Fitting a minibinder to an arginine-rich surface of an HU protein

A surface crowded with arginine poses a double problem for a binder. Each side chain ends in a positive charge that needs water or a polar partner, yet its flat guanidinium group and aliphatic stem also offer room for close packing. Such a site, formed mostly by strands, was presented to a 65-residue minibinder by the HU family DNA-binding protein of Rhodospirillales bacterium TMPK1. All structures and effects on binding were computed rather than measured, each outcome reflecting how a predicted interface was judged.

Target sequence: MAAKKAAPAKAAKKAPAKAASKSSDKPTRVGPRHLAEGIVATYELSKKDALAIVTGVFEDVAKRLQKGEVIAISGFGRFVVRDRAARIGRNPQTGEAVKIPAKRTLRFTPAKPLKEAVMKKKK

Starting binder sequence: SRFIELAEELIEKYPSPFNRINFDFYKASGDKKYIAATIEDFYDEHYGIGEEEYEAAMEAYEAEQ

Predicted starting complex, target first:
Amino acid sequence: MAAKKAAPAKAAKKAPAKAASKSSDKPTRVGPRHLAEGIVATYELSKKDALAIVTGVFEDVAKRLQKGEVIAISGFGRFVVRDRAARIGRNPQTGEAVKIPAKRTLRFTPAKPLKEAVMKKKK
Amino acid sequence: SRFIELAEELIEKYPSPFNRINFDFYKASGDKKYIAATIEDFYDEHYGIGEEEYEAAMEAYEAEQ
Repeated sequence: MAAKKAAPAKAAKKAPAKAASKSSDKPTRVGPRHLAEGIVATYELSKKDALAIVTGVFEDVAKRLQKGEVIAISGFGRFVVRDRAARIGRNPQTGEAVKIPAKRTLRFTPAKPLKEAVMKKKK
Repeated sequence: SRFIELAEELIEKYPSPFNRINFDFYKASGDKKYIAATIEDFYDEHYGIGEEEYEAAMEAYEAEQ
């Protein structure tokens, strides 16, 4: 009769180790769950509902930016999609015409009050 | 215009032969859109340099649209 096969060697897949960055001078990383905690405290919402609000807002922002819409948040700043036209420029060494391709970028411009608050120098 | 003045100040403060020749070319034809595109390309290539001047110029450009 068939011999009992050896117990299967189980190679446990090595779980990917998270890169440890806790010993560096990196700033604190804040995610949607941390932002939601402020909402819980302010509006007496469940953590689940607060998280859904935070993620839903950013998902809507992302969809609108993909459509080329501007996201302007008073006191915080603007997210703007910039479309740069393709154009003919000049090479400064040769004077020859050069094609400069079209380009699309996403840019964040902080509101002046926020920029000044972040740049404020401590004595 | 205020945008063109601010764009020129940016280019003078952070000299680039490419930006200078193309700024002058587009300024002569009045192509604010191409001047703005040139300033955007400059900022991308020199990330973080001239941010205040860049933001001031682009704010003026938007107000003039």

In the starting design, binder helix 2 lay along target residues R87 to P92, with its F18 also reaching the target's V98 and I100. Helix 3 directed E40, D41 and D44 toward the target's R82, R84, R87, K103 and R107, and helix 4 added further salt bridges. Each candidate was made from the best design so far, called the reference. Positions up to 65 here denote the binder, and higher numbers the target.

The first candidate combined S29K and E40D, and in the model it appeared to enhance binding. Position 29 had no lasting target contact in either form. The shorter D40 kept the salt bridge to R107 and the contacts with R84 but gave up R82, while the binder's E51 gained a salt bridge to K115 and Y26 settled against I88. Neither replacement could be credited alone, and both entered the reference.

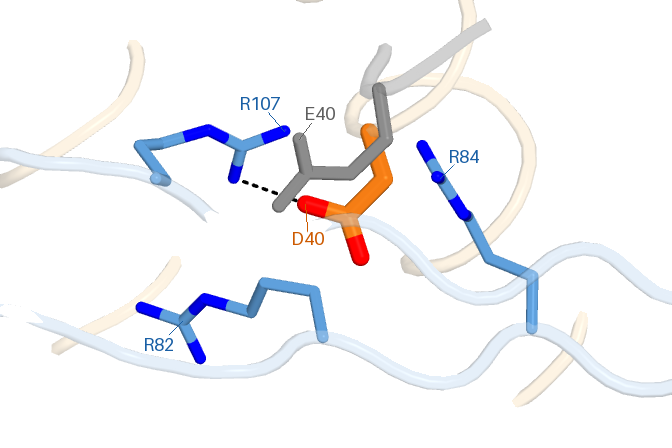
E40D beside target R82, R84 and R107, with the old side chain in gray, the new one in orange and target residues in blue. Here and below, any dashes link polar atoms that lie close in one sampled model; the text goes by what most predictions agree on, which may be fewer bonds.

Next to this reference, the F18I and E55F candidate was predicted to bind far worse. F18 had rested against the target's P92 and I100, and E55 had hydrogen bonded to T109. The candidate could not be placed reliably, so its contacts were unknown, but isoleucine may have covered the hydrophobic patch poorly, and a phenylalanine side chain could not supply the hydrogen bond.

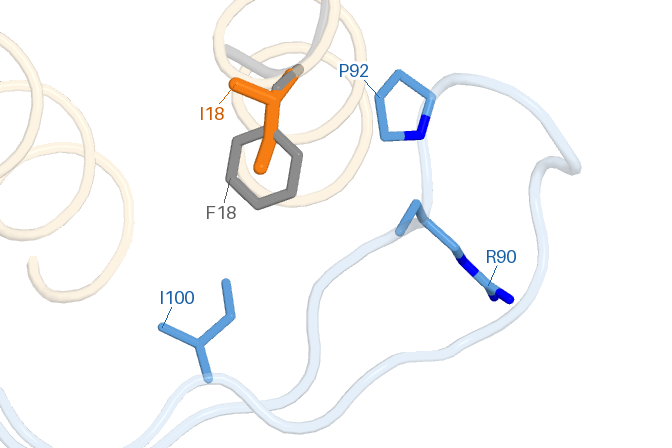
F18I with target R90, P92 and I100.

The candidate with Y34D and I49K seemed, by prediction, to bind less strongly than the reference. D34 lay against R87 as the tyrosine had, and loop position 49 stayed clear of the target. Elsewhere, Y26 gained a hydrogen bond to R87, but Y43 parted from R107 and E51 from K115, losses that may have outweighed the gain.

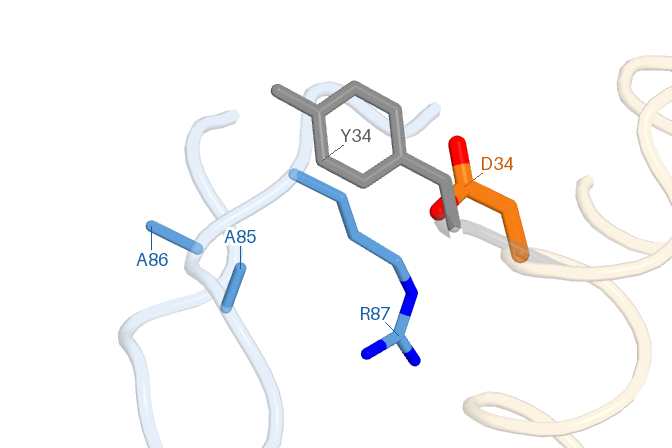
Y34D with target A85, A86 and R87.

Compared with the reference, the binder carrying F18L, N22Y and A37G showed a large loss of computed affinity, and no dependable complex emerged. N22 had fitted against the target's G89 and hydrogen bonded to the backbone of R90, an approach probably too close for tyrosine. The other replacements removed the ring facing P92 and I100 and the methyl group against R84 and R87.

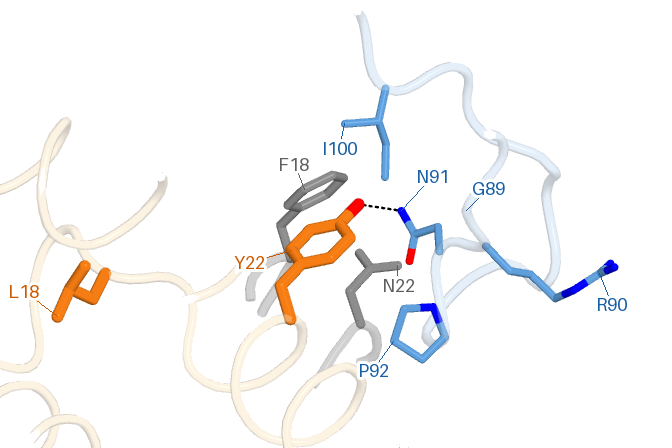
N22Y and F18L with target G89, R90, P92 and I100.

Incorporating F42L, H46N and E62R was predicted to reduce affinity. Position 42 remained outside the interface, N46 only grazed R107, and R62 found no partner in place of the glutamate's salt bridge to R82. Contacts also shifted elsewhere: Y43 gained hydrogen bonds to R107 and T109, while P17, Y26 and A37 lost packing against P92, R87 and R84, respectively.

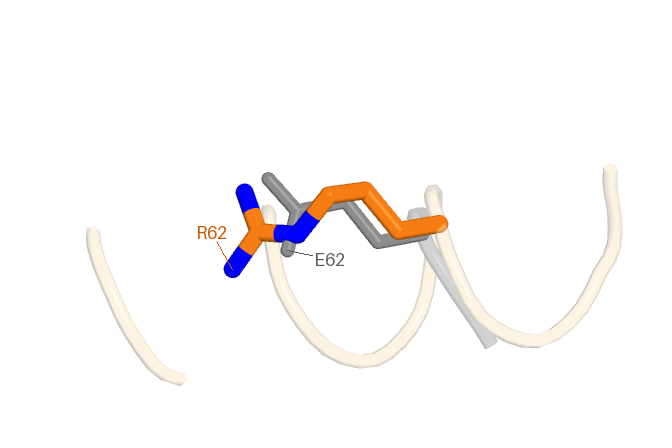
E62R with the old binder laid onto the new pose and no target residue near enough to draw.

The candidate with Y34W, A37T and D41K looked like a long step backward in the model, which left its binding mode unresolved. D41 had formed salt bridges with R84 and R87, so a lysine there would probably have been repelled. Larger residues at 34 and 37, which had both touched R87, may have added crowding.

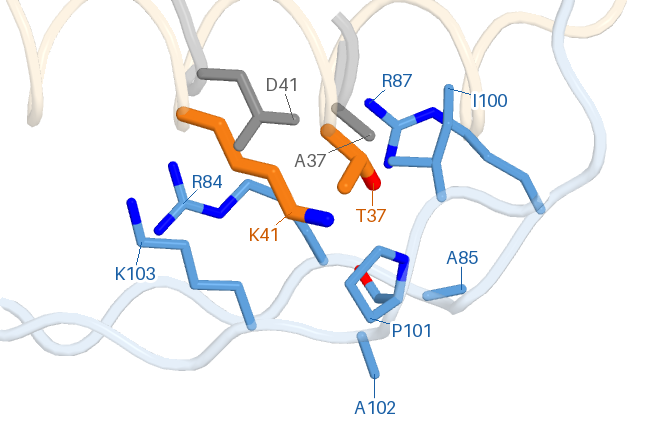
D41K and A37T, laid onto the earlier design's pose, with target residues including R84, R87 and K103.

Modelled next were F25V, D44W and E51K, which appeared to impair binding severely. No trustworthy arrangement was obtained. In the reference, D44 had paired with R84, K103 and R107, E51 had paired with K115, and F25 had lain against R90. Stripping acids from so basic an interface was a likely cause, although the lost ring could also have mattered.

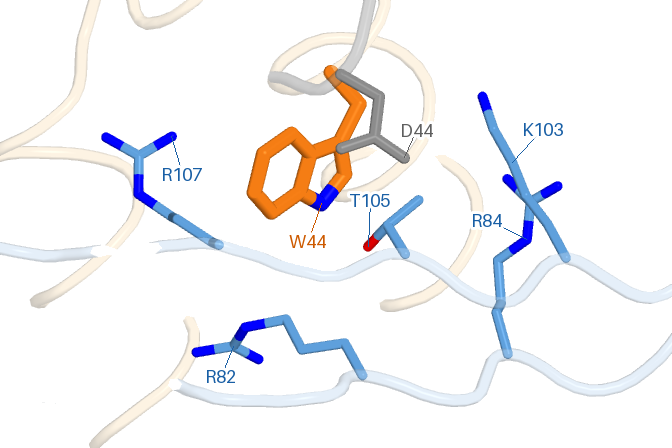
D44W with target R82, R84, K103, T105 and R107.

Set beside the reference, the Y14N, I21A and F42L candidate was predicted to bind about equally well, and it was not retained. Positions 14 and 42 did not engage the target, while A21 kept the isoleucine's contact with P92 but no longer reached R90. The target's R82 exchanged E62 for D40 as its partner. A large side chain at 21 thus seemed dispensable.

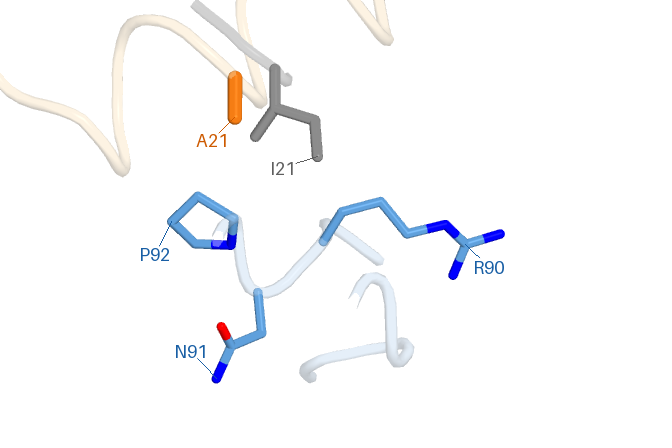
I21A with target R90, N91 and P92.

With F18Y, Y43H and Y54K, the modelled binder seemed to hold the target far less strongly than the reference did, and its position was uncertain. Both tyrosines had lain against R107, with Y54 also hydrogen bonding to it, so lysine plausibly put a like charge beside that arginine. The hydroxyl added at 18 may also have suited the nonpolar P92 and I100 poorly.

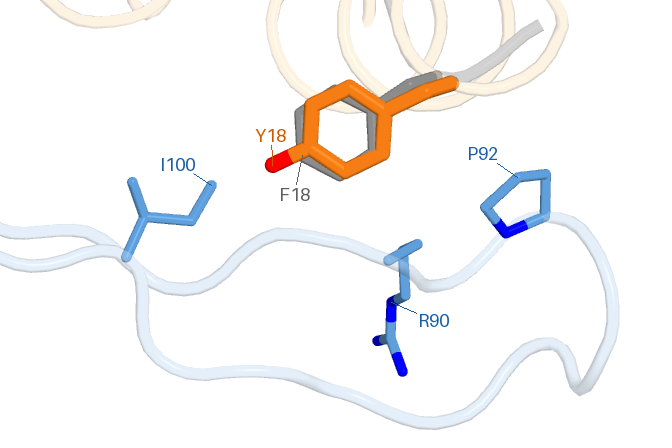
F18Y with target R90, P92 and I100.

Relative to the reference, the binder carrying A37Q, D41G and D44E showed a steep fall in predicted affinity, with no credible placement. Glycine removed the carboxylate serving R84 and R87 and may have loosened helix 3, while glutamine added bulk where alanine had fitted against those arginines. Whether the target's R84, K103 and R107 could accept a longer acid at 44 remained open.

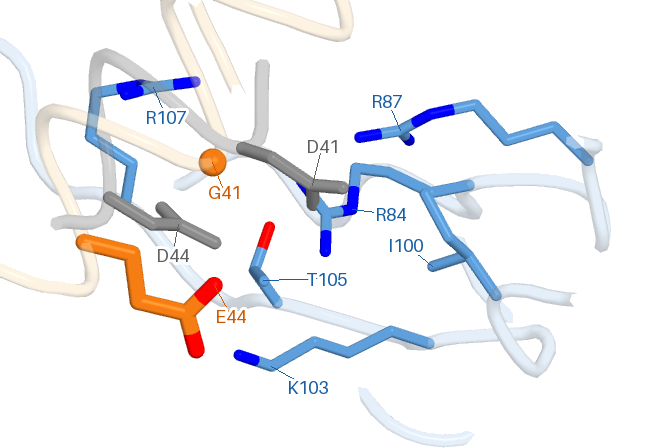
D44E and D41G with target R84, R87, K103 and R107.

Introducing I21A, E53D and E62R was computed to boost affinity, and this candidate became the reference. A21 again touched only P92, position 53 stayed out of contact, and R62 sat near the like charge of R82 instead of pairing with it. D40 picked up a salt bridge to R82, and D44 traded K103 for a hydrogen bond to T105. These mixed changes did not readily explain the gain.

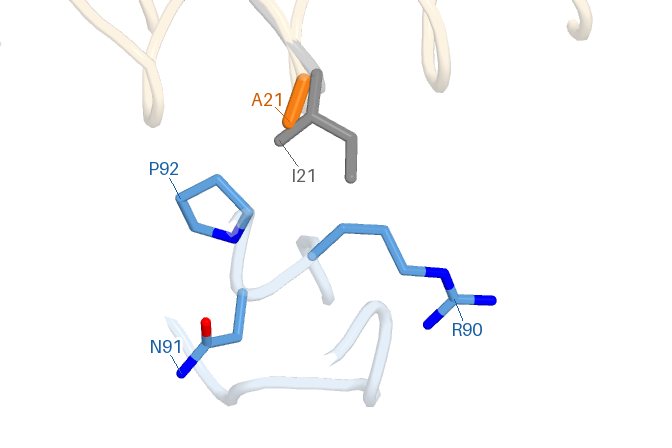
I21A beside target R90, N91 and P92.

The N22Y, F25Q and E51D candidate looked like a major setback in the prediction and yielded no well-defined complex. Tyrosine again displaced the asparagine that had bonded to the backbone of R90, and glutamine removed the ring lying against that arginine. Aspartate preserved the charge at 51 but may have been too short to reach K115.

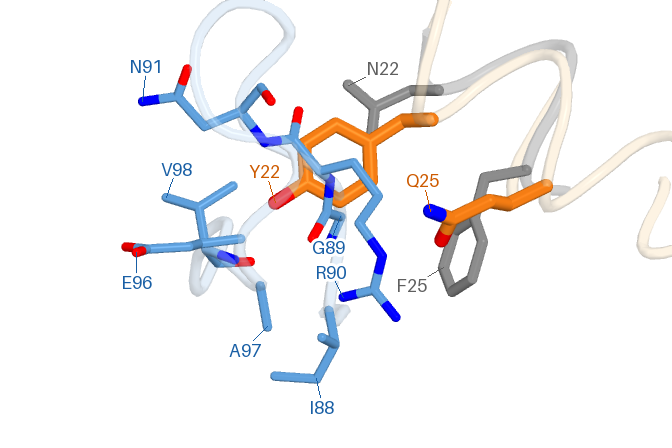
N22Y and F25Q, laid onto the earlier design's pose, with target residues including I88, G89 and R90.

When P17R, Y34M and Y43W were modelled, they appeared to weaken binding greatly, leaving the new contacts undetermined. The original residues had touched P92, R87 and R107, respectively. Arginine brought positive charge toward a basic target and tryptophan needed more room, but the old contacts did not single out a cause.

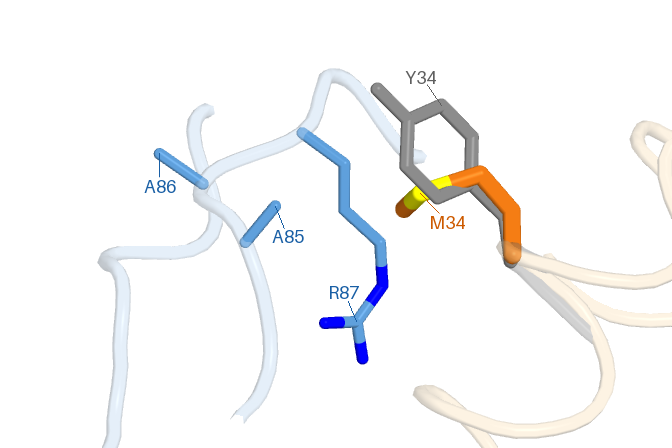
Y34M, laid onto the earlier design's pose, with target A85, A86 and R87.

Against the reference, the F25Y and E51I candidate was expected to bind worse. Y25 stayed against R90 and added a hydrogen bond to it, whereas I51 merely brushed T109 and K115. The lost salt bridge from E51 to K115 was the more plausible cause, since an apolar side chain offered nothing to the lysine's charge.

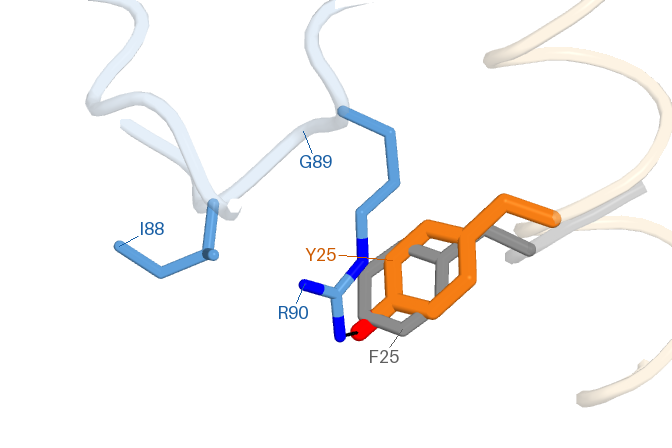
F25Y with target I88, G89 and R90.

The candidate with D40E and E51I seemed in the model to bind less tightly than the reference. E40 retained the salt bridges to R82 and R107 and added a backbone hydrogen bond with the latter, while I51 made only glancing contact with T109. The recurrence of E51I strengthened the inference that the pairing with K115 mattered, although it was never tested alone.

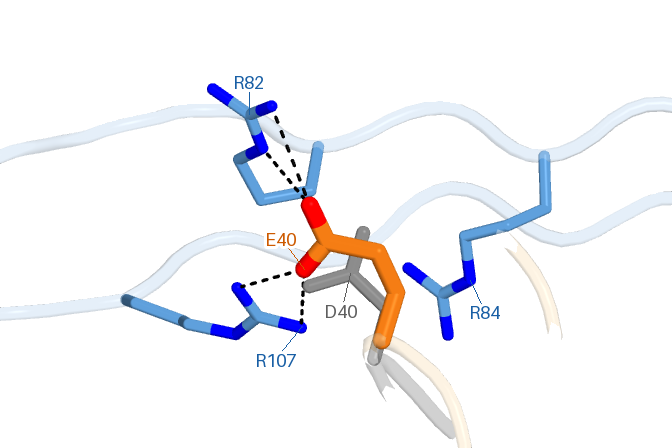
D40E with target R82, R84 and R107.

In comparison with the reference, the binder carrying Y34D, F42L and I49K showed a gain in predicted affinity, and these replacements were kept. D34 lay against R87 without forming a salt bridge, and positions 42 and 49 remained off the interface. F18 gained V98, while P17 left P92. Y34D and I49K had fared worse earlier, so F42L or the altered background presumably made the difference, though the contacts did not show how.

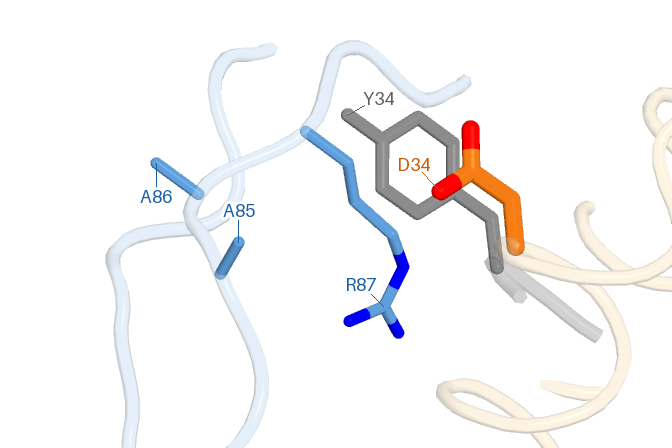
Y34D beside target A85, A86 and R87.

Adding N22L, Y26V and A37G was predicted to reduce affinity sharply, and the binder found no settled position. N22 and Y26 had hydrogen bonded to the target backbone at R90 and I88, and Y26 also to R87. Leucine and valine side chains could form no such bonds, which probably unseated helix 2, while glycine removed the methyl group against R84 and R87.

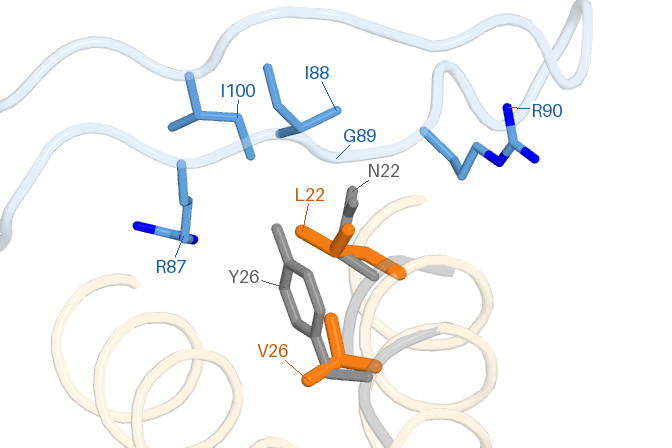
N22L and Y26V, laid onto the earlier design's pose, with target R87, I88, G89 and R90.

The N22F and E51P candidate looked like a large step backward in computed binding, with no reliable structure of the complex. Phenylalanine lacked the amide that had bonded to the backbone of R90 and was probably too bulky beside G89. Proline removed the acid that had met T109 and K115 and may have distorted helix 4.

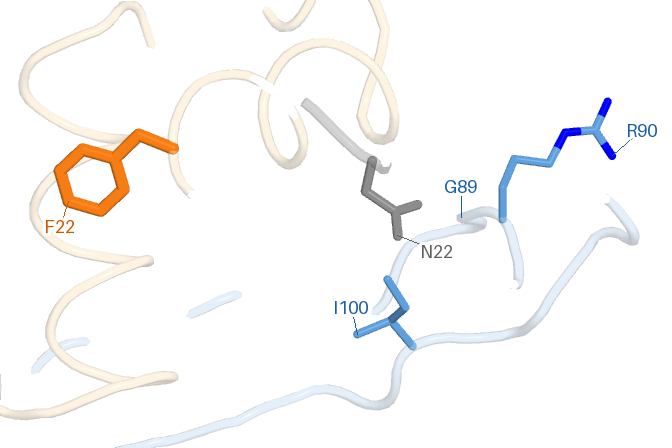
N22F, laid onto the earlier design's pose, with target G89, R90 and I100.

The best design overall therefore carried I21A, S29K, Y34D, E40D, F42L, I49K, E53D and E62R. It was predicted to bind far better than the starting design, and its interface was modelled with confidence.

Final binder sequence: SRFIELAEELIEKYPSPFNRANFDFYKAKGDKKDIAATIDDLYDEHYGKGEEDYEAAMEAYRAEQ

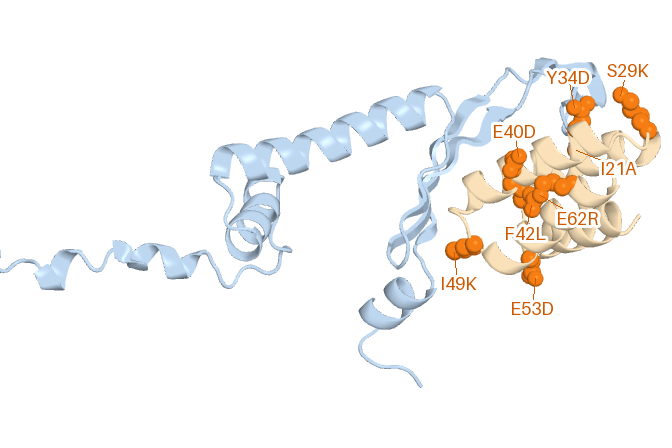
The whole final complex, with the target in pale blue, the binder in pale orange and side chains that differ from the start as orange spheres.

The predictions favored a binder that met this target's charges with acids: D40 against R82 and R107, D41 against R84 and R87, D44 against R84 and R107, E51 against K115 and, in the final model, E55 against R78. They also favored aromatic rings, with F18 on the patch of P92, V98 and I100, F25 along R90, and Y43 and Y54 beside R107. The polar groups of N22 and Y26 tied helix 2 to the target backbone, alanine fitted at 37, and a small residue sufficed at 21.

Because replacements came in groups, these preferences remained inferences, and net charge alone did not account for them, since basic residues were accommodated at 29, 49 and 62. The predictions argued most consistently against bulky or apolar residues at 22, departures from phenylalanine at 18 or alanine at 37, and removal or reversal of the negative charges at 41, 44 and 51.